# A helical minibinder against a Nif11 domain

The starting design was a 79-residue minibinder with four helices. It laid its second helix across the target, a Nif11 domain-containing protein from the Terrabacteria group, while the others touched down alongside.

Target sequence: MATVEELVKQYETDKDLQNEIAKILADGKVSAMEFISFCKKHDVAISLDELPKYLEQAKALGFNIK

Starting binder: DEAEAAAAAEGLSASARRMMRLLMLLQMLETRRLKRMLASGDASERERRRKRSVVRIFERIESSPKFRRFARRIMREAQ

Here is the predicted structure of the unmutated complex.
Amino acid sequence: MATVEELVKQYETDKDLQNEIAKILADGKVSAMEFISFCKKHDVAISLDELPKYLEQAKALGFNIK
Amino acid sequence: DEAEAAAAAEGLSASARRMMRLLMLLQMLETRRLKRMLASGDASERERRRKRSVVRIFERIESSPKFRRFARRIMREAQ
Repeated sequence: MATVEELVKQYETDKDLQNEIAKILADGKVSAMEFISFCKKHDVAISLDELPKYLEQAKALGFNIK
Repeated sequence: DEAEAAAAAEGLSASARRMMRLLMLLQMLETRRLKRMLASGDASERERRRKRSVVRIFERIESSPKFRRFARRIMREAQ
């Protein structure tokens, strides 16, 4: 399971990772589907039961979720 | 307000806070990447306008007091 710190270090040299992140954040919006797929690919633990609560908090902070 | 941000963070499980922290970091990285591309001067005028528009959106979110207070709290907890 990759930590957030490991992903940030990897990001600076990994073009594929950069493109994955750009895809999640295309056009200034957050793709929930692409974010979930990203988490699964990189073994970031996610709780689908809590996803609605997570999305509401993200919207409250100003994220534009699609 | 710090009390409101603390309450919102405490209302999230450790998993949800981890996902939120990750999303905040991913947006900050993408903002930085877009700014570097704009500084390079290689993109067409149309592409630069689009990238500036996206950067403007991300900077508005990232500069808001609510976002900054929440970010400080969850980044501090991860340290």

All structures here were predicted, and every change in binding came from a computational model's assessment of them, with nothing measured.

On helix 2, binder M19, L22, L23 and L26 gathered around the target's F35, and M20 reached target Y54 and L61. Farther along, binder E30, R33 and R36 faced the target stretch from Y11 to L25. Helix 3 covered target G28, and helix 4 met target L61 and F63. Each variant was compared with the parent sequence, meaning the best design up to that point.

## The flanks of the interface

With F58V+F67L, the binder was predicted to hold the target far more weakly. Binder F58 had rested on target L25 and G28, and F67 on target F63. Once both rings were replaced by smaller side chains, the variant could not be placed reliably. Lost hydrophobic coverage was a plausible cause, though either edit could have been responsible.

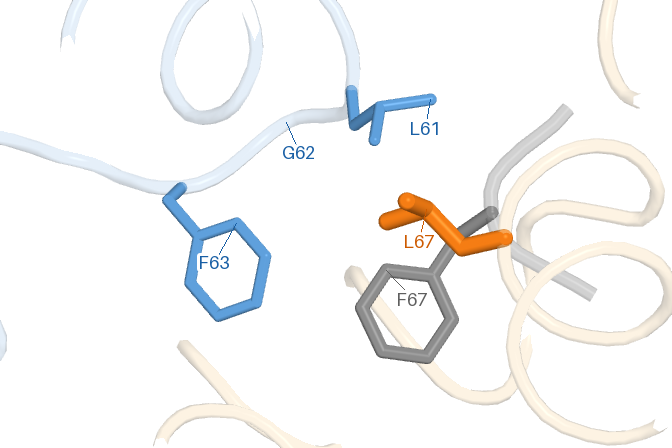
F67L beside target L61, G62 and F63, with the old side chain gray, the new one orange and target residues blue, as in all close-ups. In every panel, a dashed line is a polar contact in that particular model; the description keeps to bonds found in a majority of the models.

Taking on E30P+R36G brought a large predicted loss of binding and left the binding position uncertain. Binder E30 had lain against target A22 and L25, while R36 formed a salt bridge with target E12. Glycine cannot make that bridge, and both proline and glycine tend to destabilize helices, so helix 2 itself may have suffered.

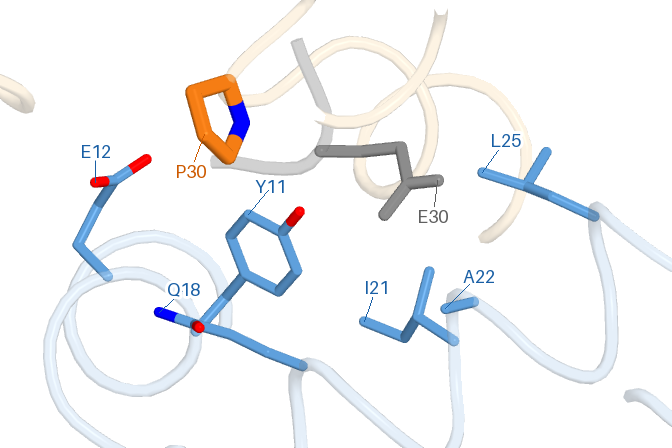
E30P near target Y11, I21, A22 and L25.

## Helix 2 and the loop before it

Next to the parent sequence, L26M+R33A was predicted to bind about equally well. Binder M26 kept the leucine's contacts with target I21 and F35, trading F38 for I24. A33 gave up the arginine's contact with target Q18 and only grazed Y11. One flexible hydrophobic residue apparently could stand in for another at 26, although new hydrogen bonds from binder S13, S15 and R18 may have offset some losses. Neither edit was kept.

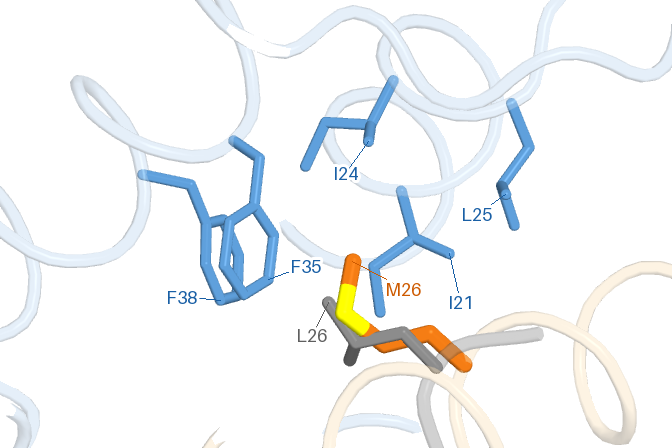
L26M among target I21, I24, F35 and F38.

L12M left the modelled grip about as tight as before and was not adopted. The leucine, in the binder's first loop, had leaned on target Q57, whereas methionine only brushed it. That suggested this peripheral contact contributed little.

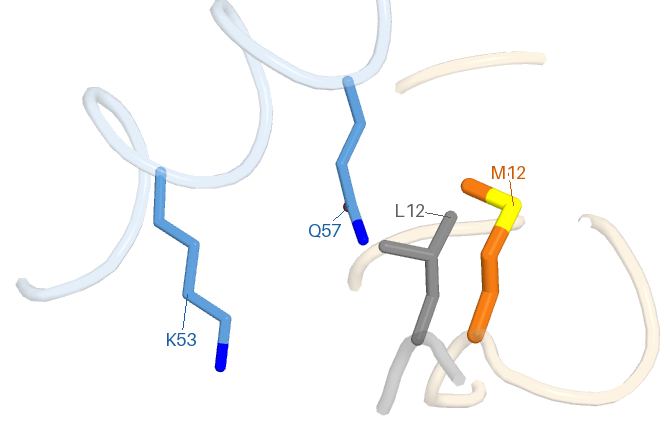
L12M beside target K53 and Q57.

L22W+E30M caused a steep drop in predicted binding, with no dependable placement on the target. Binder L22 had fitted among target V4, F35 and V44, where tryptophan may have been too bulky. The methionine also removed a charge beside target A22 and L25, and the two effects could not be separated.

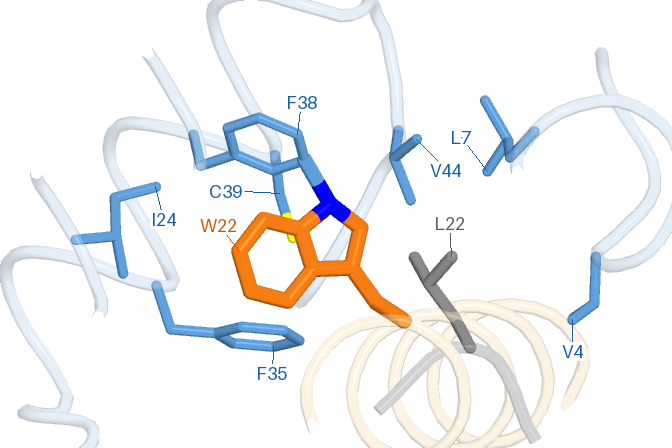
L22W among target V4, L7, F35, F38 and V44.

The L23E+V54E variant was expected to bind far worse than its parent, and it too lacked a trustworthy pose. Binder L23 had occupied a hydrophobic patch formed by target V30, F35 and F63, a costly place to bury a charge. V54 had sat against target D27 and G28, where glutamate could be repelled by the aspartate.

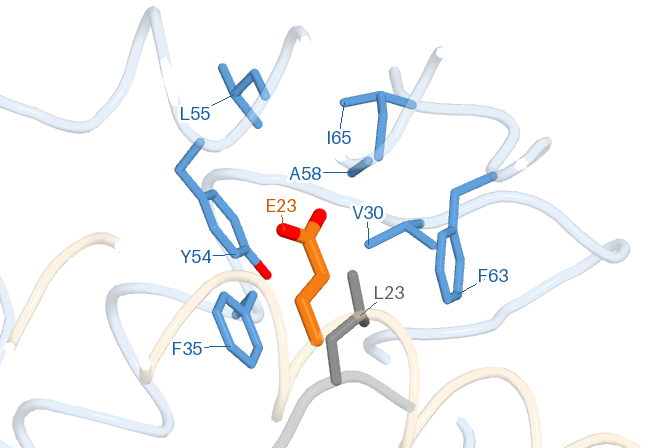
L23E laid onto the earlier design's pose, near target V30, F35 and F63.

## The target's L61, F63 and neighboring hydrophobic surface

With A8M+F67Y, the target was held more tightly in the prediction. Binder A8 had scarcely reached target Q57, but the longer methionine extended from helix 1 onto target L61. Y67 preserved the aromatic contact with target F63 and also met L61. Fuller coverage of that leucine may explain the gain, along with new hydrogen bonds from binder S13, S15 and R18. Both edits entered the parent sequence.

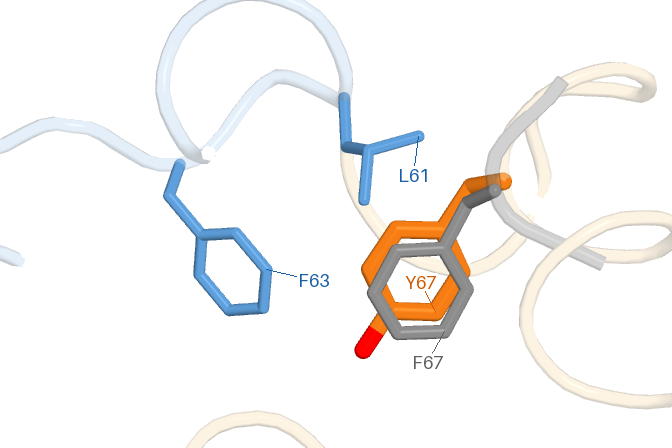
F67Y beside target L61 and F63.

Adding L26K+F58L led to a severe loss of computed binding, and no convincing pose emerged. Lysine put a charge where binder L26 had met target I21 and F35, a site that had accepted uncharged methionine. The other edit again removed the ring lying on target L25 and G28. Either could have disrupted the fit.

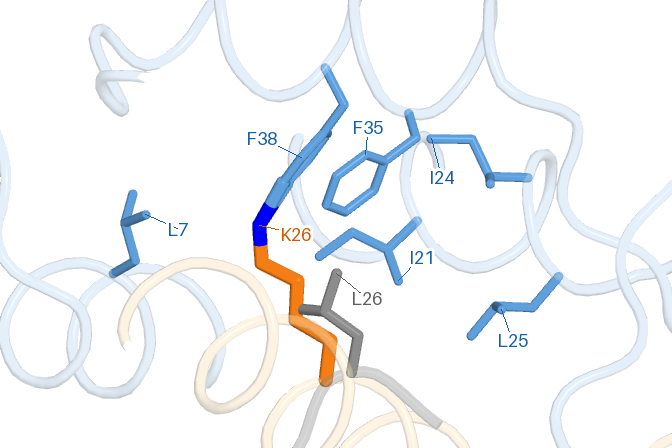
L26K among target I21, I24, F35 and F38.

L23Q alone was predicted to bind far worse than the parent, again without a reliable placement. Glutamine is neutral, so charge could not be the whole problem at binder position 23. Together with the glutamate variant, this suggested that target V30, F35 and F63 needed a nonpolar partner, since a buried amide loses its hydrogen bonds to water.

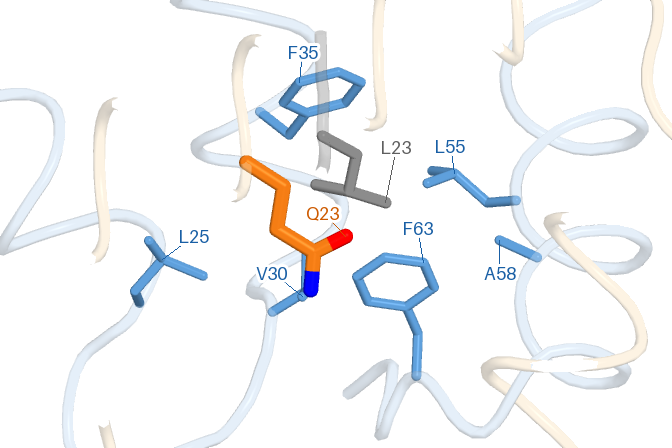
L23Q laid onto the earlier design's pose, near target V30, F35 and F63.

I61Q tightened the predicted hold and was carried forward. The binder's isoleucine on helix 3 had contacted only target G62. Glutamine kept that contact, reached target F63 and formed a hydrogen bond to the backbone of target L61. The amide that had fared so poorly at position 23 probably helped here because it found a polar partner.

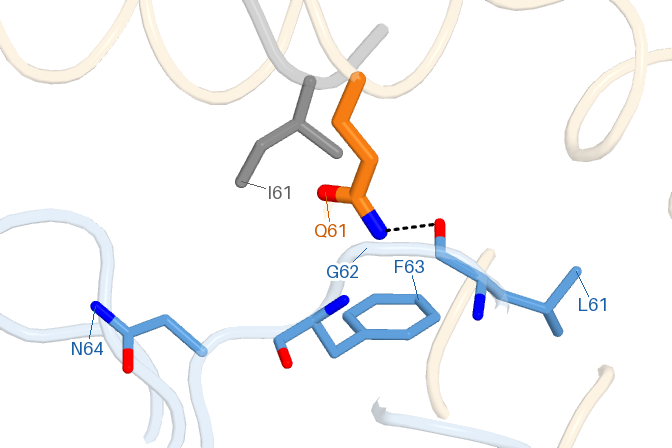
I61Q beside target L61, G62, F63 and N64.

## Along the length of helix 2

M19F produced a large loss of modelled binding. Binder M19 had threaded among target F35, C39, A45, I46 and Y54, with a backbone hydrogen bond to Y54. Phenylalanine reached target L51 but lost C39, A45 and that bond, and neighboring binder M20 lost its own bond to Y54. A rigid ring seemed unable to follow the space that the flexible methionine had filled.

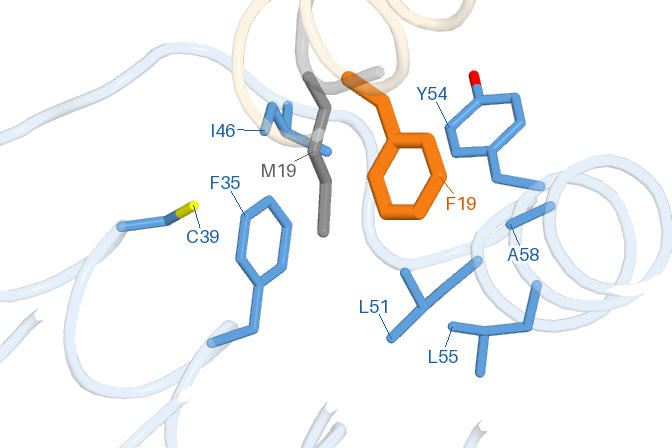
M19F among target F35, C39, I46, L51 and Y54.

Against the parent sequence, G11S was predicted to bind about as well, and it was not kept. Binder position 11 formed a hydrogen bond to target K53 through its backbone, which serine did just as glycine had. The small added side chain apparently mattered little.

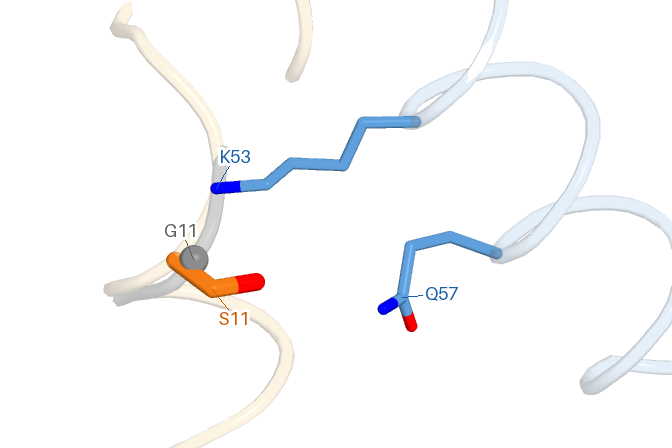
G11S near target K53 and Q57.

With L22F+Q61V, the expected hold was weaker. Binder F22 kept target F38 and V44 and added V4, L7, F35 and C39, yet nearby M19 lost target C39 and M20 lost its bond to target Y54. Meanwhile, V61 gave up the hydrogen bond to target L61 and the contact with F63. The ring may have crowded its neighbors, or the loss of glutamine may have outweighed any benefit from it.

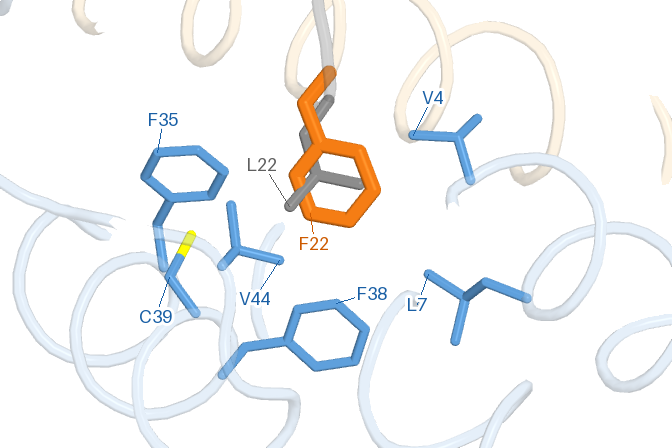
L22F among target V4, L7, F35, F38, C39 and V44.

E30Q+R33H resulted in a large fall in predicted binding. Binder Q30 stayed against target A22 and L25 and gained a hydrogen bond to target Y11. H33 also settled against Y11, which the arginine had only skimmed. These local contacts did not explain the decline, though farther away binder A16, M19 and M20 each lost an interaction.

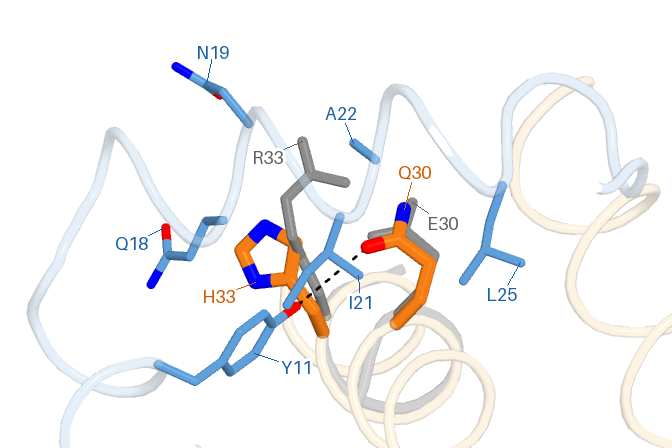
E30Q and R33H near target Y11, Q18, A22 and L25.

The S15Y variant bound worse than the parent in the model. At the start of helix 2, the serine had made only glancing contact with target V44 and I46, while tyrosine spread over I46, S47 and Y54. However, binder A16 shifted from target I46 to Y54, and M19 lost target C39. The larger side chain may have gained its contacts by disturbing a better arrangement.

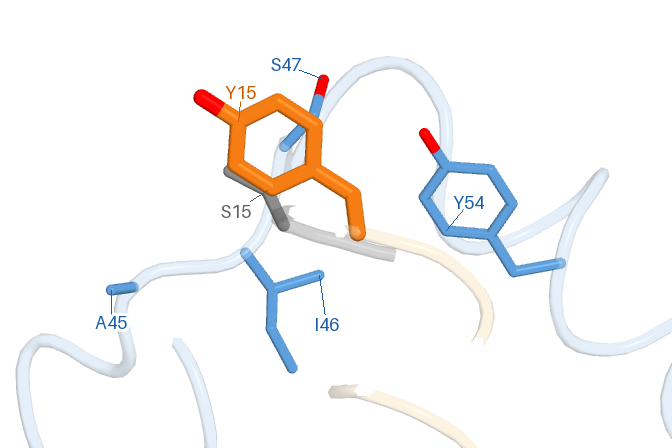
S15Y beside target A45, I46, S47 and Y54.

## The rim and its link to the core

E30H+K66R gave a tighter predicted hold, and both edits joined the parent sequence. Binder H30 covered target A22 and L25 as glutamate had, without the negative charge. On helix 4, K66 had by now only faint contact with target A60 and L61, whereas arginine formed a hydrogen bond to the A60 backbone. That bond was a plausible contributor, but neither edit was tested alone.

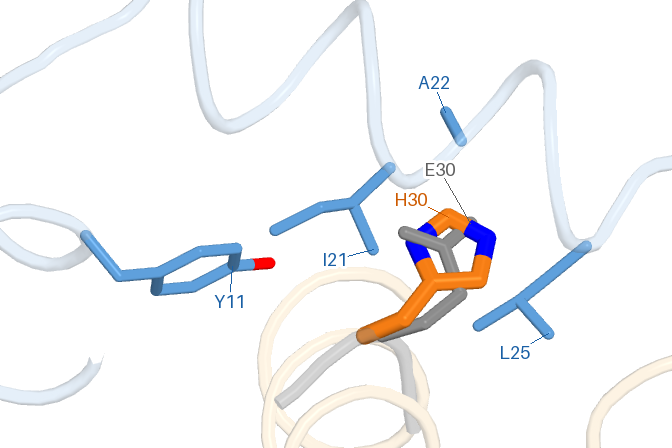
E30H near target Y11, I21, A22 and L25.

M19L+R66L cost the binder some of its predicted affinity. Binder L19 retained target I46 and Y54 but no longer reached F35, C39 or A45, and L66 could not make the arginine's hydrogen bond to target A60. Either loss could have mattered. Like phenylalanine, branched leucine seemed a poorer fit at 19 than methionine.

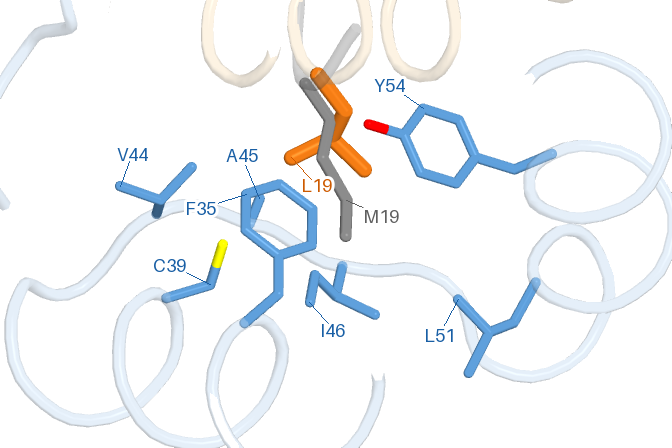
M19L among target F35, C39, A45, I46 and Y54.

Relative to the parent, S13P+R33E was predicted to bind far worse. Proline in the binder's loop exchanged a hydrogen bond to target E50 for contact with target Y54. Glutamate lost binder R33's hydrogen bond to target N19 and hardly reached Q18. Since an earlier variant had tolerated alanine at 33, simply losing arginine seemed an incomplete explanation. The new negative charge or the stiffer loop may have contributed.

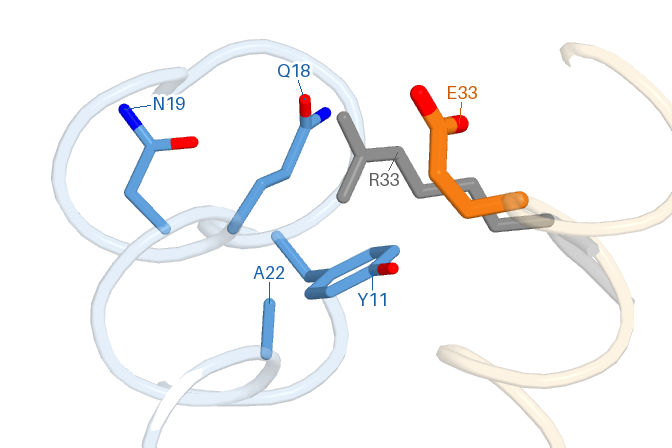
R33E near target Y11, Q18, N19 and A22.

## The whole interface

The best design overall carried A8M+E30H+I61Q+K66R+F67Y. It was predicted to bind far better than the starting design, with a confidently modelled interface.

Final binder: DEAEAAAMAEGLSASARRMMRLLMLLQMLHTRRLKRMLASGDASERERRRKRSVVRIFERQESSPRYRRFARRIMREAQ

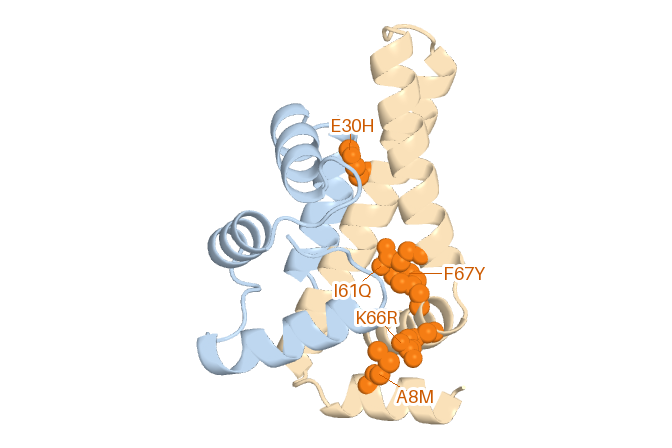
The final complex, with the target pale blue, the binder pale orange and side chains that differ from the start shown as orange spheres.

The predictions favored a closely fitted hydrophobic core on binder helix 2. Its best-supported features were flexible methionine at 19, between target F35, I46 and Y54, and nonpolar leucine at 23, against target V30, F35 and F63. Evidence from paired edits also pointed to leucine at 22, leucine or methionine at 26, and an aromatic ring at 58 over target L25 and G28.

Around that core, the favored designs engaged the target's stretch from A60 to F63. Binder M8 and Y67 covered target L61, while the long polar side chains of Q61 and R66 formed hydrogen bonds to the target backbone. Of these edits, only I61Q was shown to help by itself. Histidine at binder 30 was compatible with target A22 and L25, and positions 11 and 12 tolerated conservative changes.

The predictions argued most directly against a polar side chain at binder 23 and aromatic rings at 15 or 19, even where a ring added contacts. With less certainty, they also disfavored rings at 22, lysine at 26, glutamate at 33 or 54, proline at 13, and helix-breaking residues in helix 2.